# Tuning a minibinder against a bacterial acetyltransferase

Target acetyltransferase: MDEVEIIKLSPDRWEEYRDLRLRSLKEDPEAFGILYEDAVKEDEIFWRKLLEIAEKEIDHWKFFAELNGKLVGIVSARITIPAGDGDTVKVQEVFVANEARGKGVGKKLMNYLFKEISKHPQFKKAKIKVFTSQKPAIGMYESVGAKIVDKIEESWPDGRTNETYVMEKALP

Starting binder: DEERKEEYKEIYEEAKREILVELGIFEIDEDMEEILDHEVDKFIDAIDEEEKLSKKEFFKLLKKFLKKLLEKFKKKRKKKR

Predicted starting complex, target first:
Amino acid sequence: MDEVEIIKLSPDRWEEYRDLRLRSLKEDPEAFGILYEDAVKEDEIFWRKLLEIAEKEIDHWKFFAELNGKLVGIVSARITIPAGDGDTVKVQEVFVANEARGKGVGKKLMNYLFKEISKHPQFKKAKIKVFTSQKPAIGMYESVGAKIVDKIEESWPDGRTNETYVMEKALP
Amino acid sequence: DEERKEEYKEIYEEAKREILVELGIFEIDEDMEEILDHEVDKFIDAIDEEEKLSKKEFFKLLKKFLKKLLEKFKKKRKKKR
């Protein structure tokens, strides 16, 4: 029986990270404020750096779901910089590949992330921004205890605007 | 302390806005911003350990650092086109 494991990636596995990230931008282009055509231009140093930043799990976290040796999901979180005494982390890079959907992978990733952040008692809440159109993602965030606390309008540099929920999860 | 850290945050956000306008960069995606914020945090930590700078001096140095870093990112993306 196939079972998903939650793992960290070493920077040496940057190609797998890059491929998953690029896939996320193709499958869920409306979920992220990053364009595929920009991300595809980045080099090895860029992708390695993102993994290196999260290695110590002090103020950046990046976890992956692995199924049968292949990455099928990702979640990340980080402090808002400059961090100072902020009690809030920002959740980002939430993606589950199509073949892994409907199996609770997103919930498993989020719960794992919150457990790891909670090892740092100074963090009291996690903030998630999600476009109001992303109904399945919103539902999953609600299932892990996040609540809508605000609605904002965010502008893109190309003139587009998107209604965005700000959701918050209290951390134990 | 908390007041000083909040002050650095405000200074960083203002410096970032100014340099982005100066360089004609309308878009910083989430992944690039993560790297930028991390590098700035390291820069602030290094300066904070040797804290002898006024707010004005800090702002000037931060803008110089940000400009150098953002020019490198802009050049890399332009070259691949």

All structures and binding outcomes here came from computation, not measurement.

## 1. E13Q, E33K and D41Y

Together, these substitutions produced a large predicted loss. Binder E13 had grazed target I81, E33 had grazed target R78 and K90, and D41 had sat near the like-charged target D59. Lysine at 33 may have been repelled by its basic neighbors, but the candidate had no reliable pose to check.

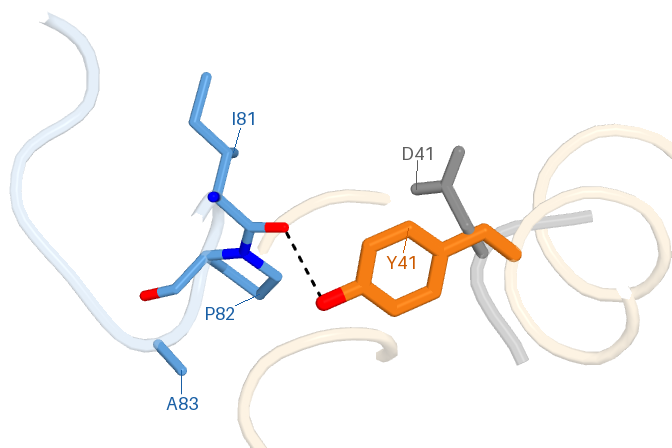
D41Y near target I81, P82 and A83, with the old side chain gray, the new one orange and target residues blue. Each close-up shows one of several predicted models, with close polar atoms joined by dashes; only those that persist from model to model count as bonds in the text.

## 2. D31R

Computed binding fell steeply with D31R. In helix 2, binder D31 had formed a salt bridge with target R21 and nestled against target I34, F46 and L50. The model could not place this candidate confidently; arginine was perhaps too bulky, or repelled by R21.

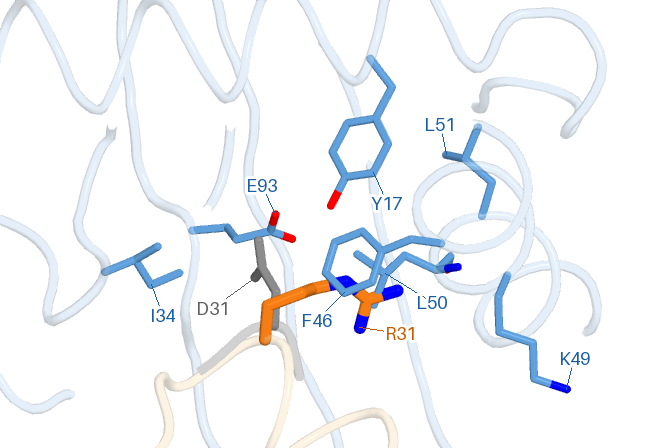
D31R laid onto the parent's pose, near target I34, F46, L50 and E93.

## 3. E34V

E34V was predicted to be harmless, and the parent stayed. Binder E34 had paired with target K62 and hydrogen-bonded to Q92, but lay near the acidic E93. Valine gave up these polar interactions and rested against target L50, I53 and R78, apparently an even trade.

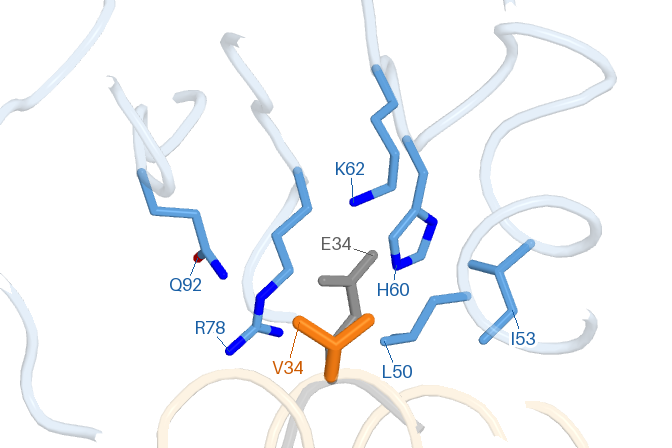
E34V among target L50, I53, K62, R78 and Q92.

## 4. K5E, D31S and E34T

This trio left computed binding about level and was not kept. Binder S31 lost the bridge to target R21 but still touched F46, while T34 hydrogen-bonded to target R78 and Q92. Position 5 remained peripheral. The R21 bridge therefore seemed dispensable, at least in this combination.

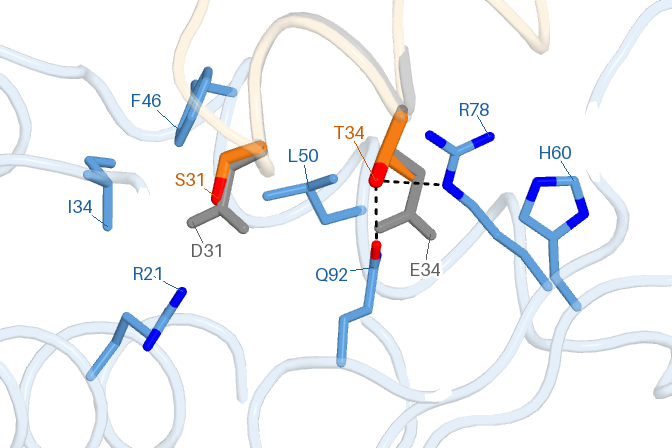
E34T and D31S with target R21, F46, R78 and Q92.

## 5. E27K, E33D, D37E and R77Y

These substitutions were predicted to improve binding, and the candidate became the parent. Binder loop residue 27 shifted from target P157 to W156, whose ring can accommodate lysine's long chain. E37 preserved the salt bridge to target R78, D33 stayed marginal, and Y77 gave up a bridge to target E42. Binder F26 and F73 also gained packing, against target G159 and I45 respectively. No single substitution could be credited.

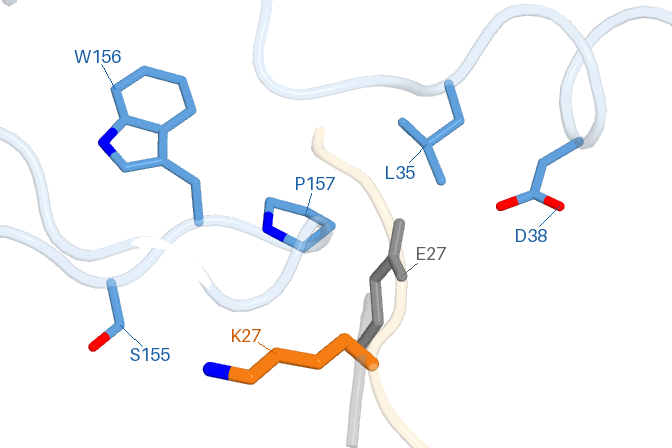
E27K beside target S155, W156 and P157.

## 6. K9I

Computed binding went down with K9I. In helix 1, binder K9 had leaned on target P82, whereas isoleucine found no lasting contact. The shorter, branched side chain may have lacked the reach.

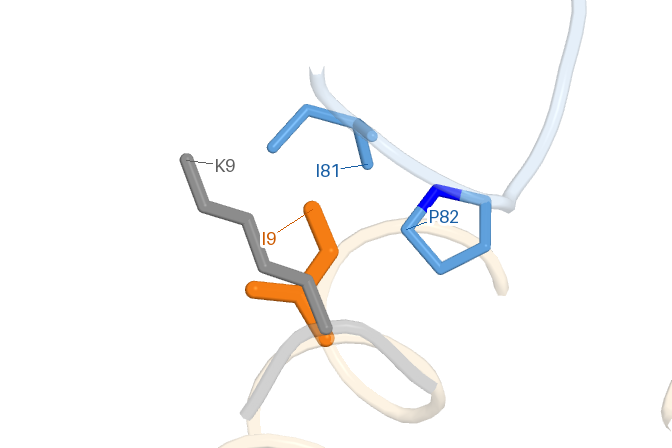
K9I near target I81 and P82.

## 7. A46E

A46E made little predicted difference and was set aside. Neither side chain at this helix 2 position engaged the target steadily.

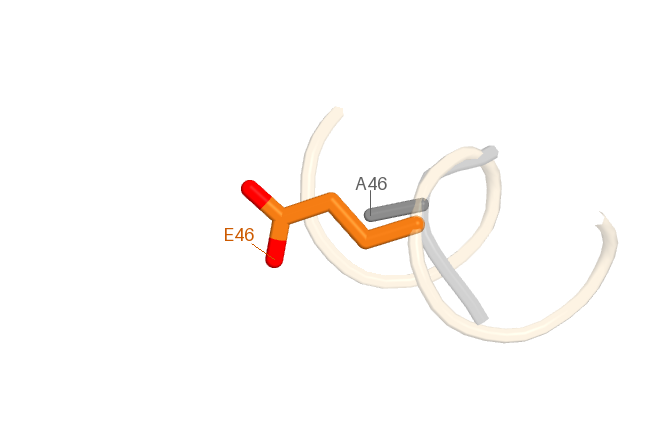
A46E, with no target residue close enough to draw.

## 8. K9E, E13V and D41R

The combination brought a predicted gain and was carried forward. Binder E9 added packing against target I81 and a hydrogen bond to the A83 backbone, while V13 reached target P82. Binder R41, replacing an aspartate that had no steady partner, lay against target I81 and hydrogen-bonded to the T80 backbone. All converged on one target loop, suggesting a shared benefit from gripping its side chains and backbone.

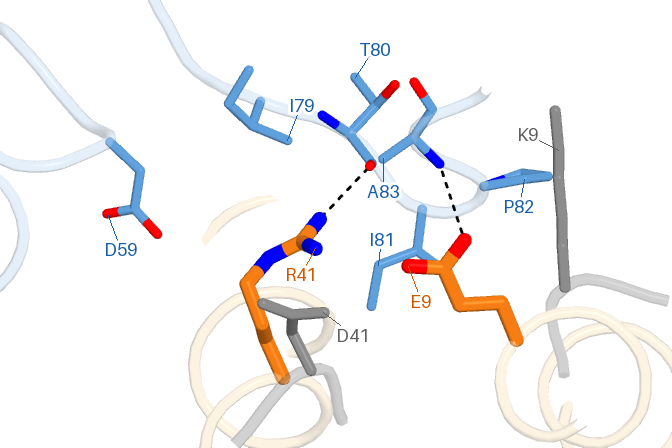
K9E and D41R around target T80, I81, P82 and A83.

## 9. K27R, E39Q and R41Q

This candidate was expected to be a much weaker binder. Binder R27 gained a salt bridge to target D38 but lost lysine's hydrogen bond to the S155 backbone. Neutral Q39 could not maintain the bridge to target K49, and Q41 kept target I81 but lost the T80 bond. Any of these losses could have contributed.

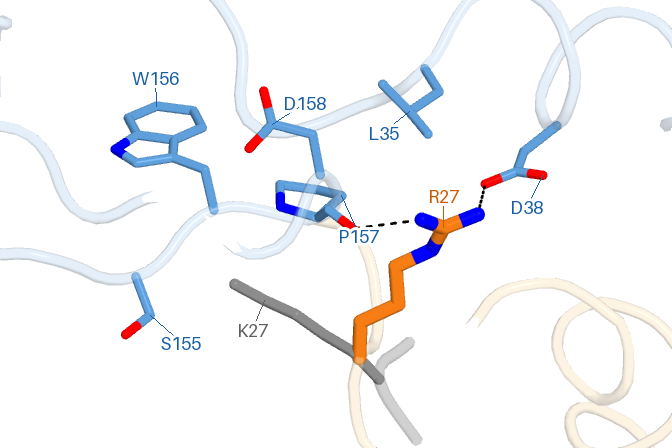
K27R near target D38, S155 and P157.

## 10. E30D

Computed binding went up with E30D, which entered the parent. Binder E30 had touched target I34 and Q92 and bridged to K90. Aspartate kept the I34 contact, and its backbone hydrogen-bonded to that of target G33. The shorter side chain may have let the start of helix 2 seat better. Farther away, binder K75 gained a bridge to target D43.

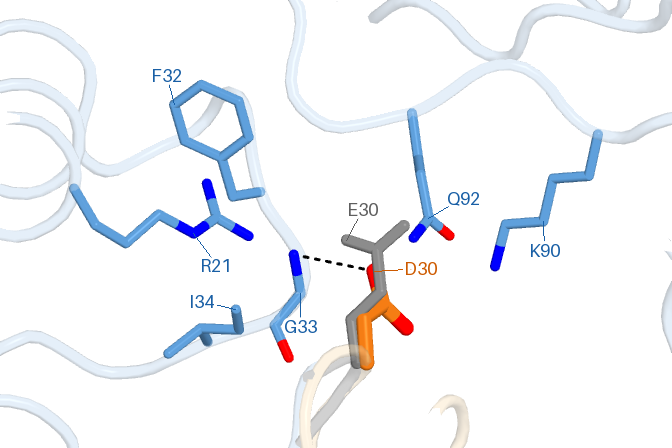
E30D near target G33, I34, K90 and Q92.

## 11. D29N, D30E and E34V

These changes were predicted to impair binding. Binder N29 kept target I34 while shedding a like-charge encounter with D38, and V34 repeated its earlier nonpolar contacts. E30 held the backbone bond to target G33 but no longer touched I34. Since E30D alone had helped, reversing it was a plausible cause, though the G33 bond evidently did not explain aspartate's advantage by itself.

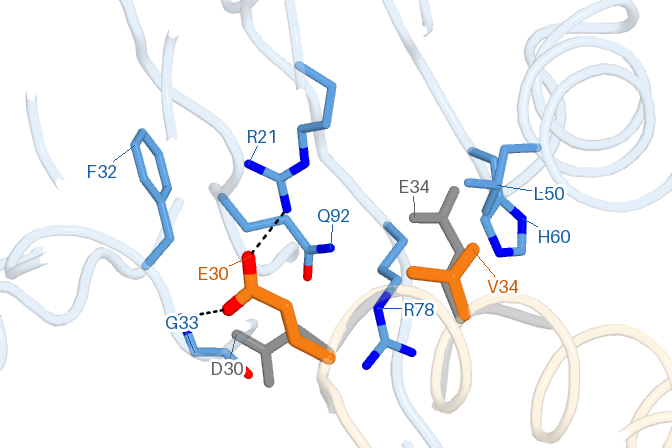
E34V and D30E with target G33, L50, R78 and Q92.

## 12. K27V, D29T and D31S

A large predicted loss followed these substitutions. Binder V27 touched target P157 instead of S155 and W156, T29 stayed on target I34, and S31 lost target R21 and I34. Serine had been tolerated in candidate 4, so the loop changes or the different context may have mattered.

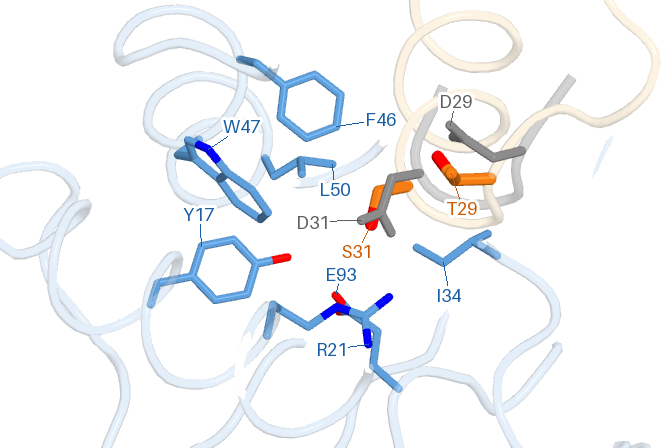
D31S and D29T near target R21, I34, F46 and L50.

## 13. E6N, F26K and I28L

Computed binding held roughly steady, leaving the parent in place. Binder positions 6 and 28 had been marginal, but F26 had covered target S155, P157 and G159, all of which lysine abandoned. That packing apparently counted for little.

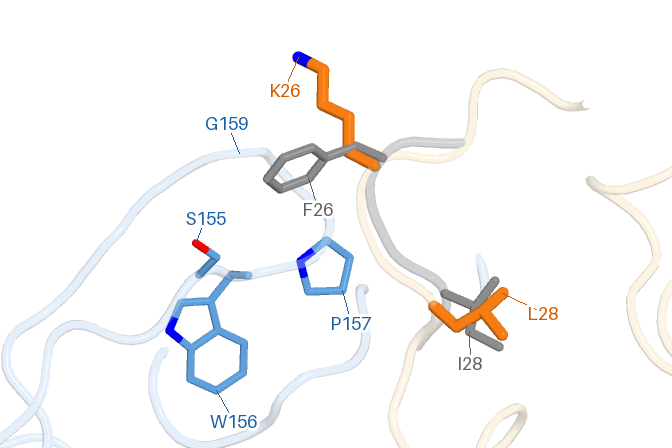
F26K and I28L beside target S155, P157 and G159.

## 14. D29H, A46E and F73Y

This set was predicted to be harmful. Binder H29 added contact with target F46 and a hydrogen bond to E42, yet neighboring D30 lost target I34. Binder Y73 left target I45 and K49, and E46 remained unengaged. Histidine may have crowded the loop, though its effect was not isolated.

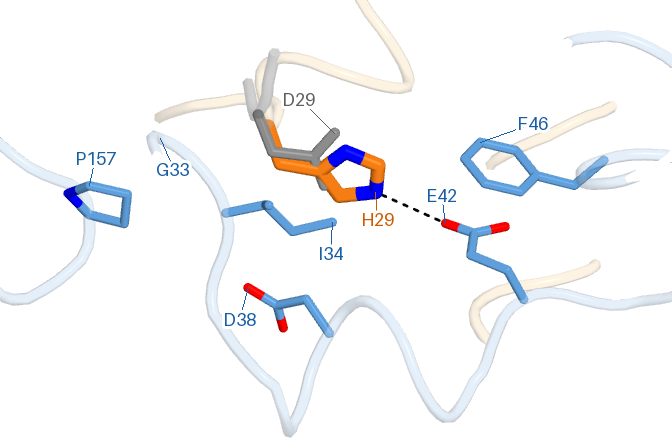
D29H near target I34, D38, E42 and F46.

## 15. I35W

I35W was predicted to impair binding severely. In the middle of helix 2, binder I35 had fitted against target F46, K49 and L50; tryptophan retained only K49. Binder D30 and E39 lost packing too, suggesting that the large ring displaced the helix.

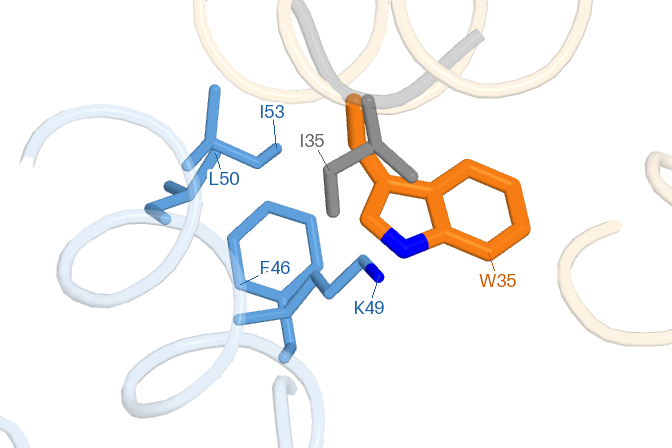
I35W against target F46, K49, L50 and I53.

## 16. V13A, I28M, D31Y and E34A

Computed binding dropped sharply with this group. Binder Y31 reached target W47 and hydrogen-bonded to R21 and E93, but A34 lost target L50, K62 and Q92. A13 and M28 made no lasting contacts. As with arginine, bulk at 31 may have been costly, despite tyrosine's added interactions.

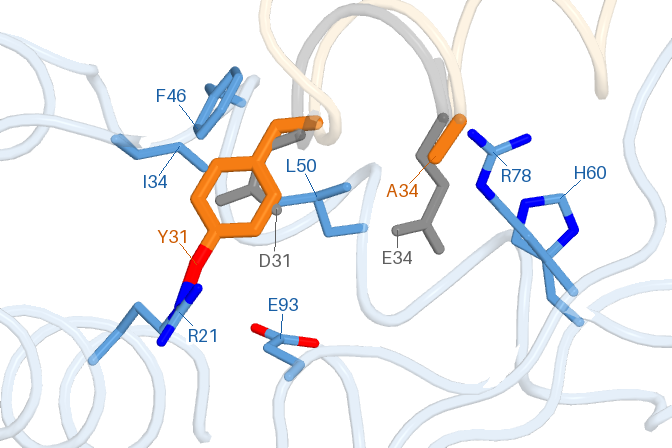
D31Y and E34A with target R21, L50, R78 and E93.

## 17. F73Y

F73Y alone was predicted to be neutral and was not adopted. In helix 3, tyrosine preserved phenylalanine's packing against target I45 and K49. With A46E also neutral alone, D29H became the likeliest source of candidate 14's loss.

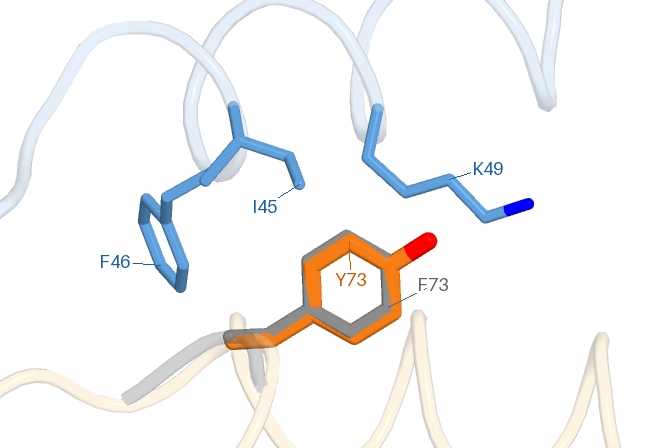
F73Y beside target I45, F46 and K49.

## The resulting design

Candidate 10 was the best overall, with a confidently modelled interface and far better predicted binding than the start. It carried K9E, E13V, E27K, E30D, E33D, D37E, D41R and R77Y.

Final binder: DEERKEEYEEIYVEAKREILVELGIFKIDDDMDEILEHEVRKFIDAIDEEEKLSKKEFFKLLKKFLKKLLEKFKKKYKKKR

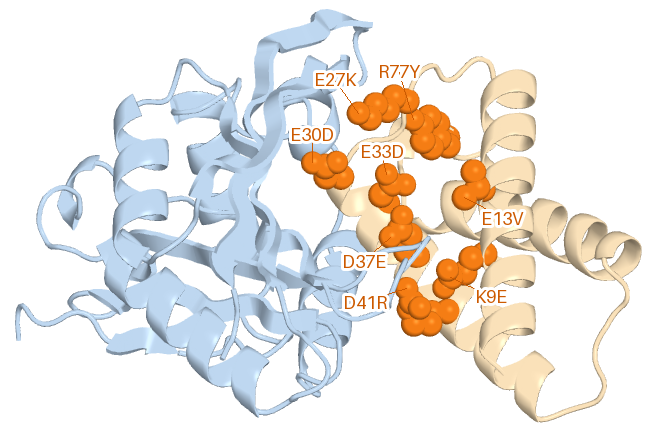
The final complex, with the target pale blue, the binder pale orange and the substituted side chains as orange spheres.

## What this target wants

The predictions favored a closely fitting helix 2: aspartate at binder 30 beside target G33 and I34, a small residue at 31, and isoleucine at 35 against target F46, K49 and L50. Position 34 accepted glutamate, valine or threonine. Acidic residues at binder 37 and 39 complemented target R78 and K49.

Around that core, the favored design held the target's T80–A83 loop with glutamate at binder 9 and arginine at 41, and met target S155 and W156 with lysine at 27. These arrived in groups, so their individual value remained uncertain. Binder 73 accepted either phenylalanine or tyrosine, and the lysine-rich tail matched target D38, E42 and D43.

The predictions argued against bulk at binder 31 and 35, isoleucine at 9, glutamate at 30 and, less certainly, replacing K27 or D29. They favored side chains that fit their sites over those that simply added contacts.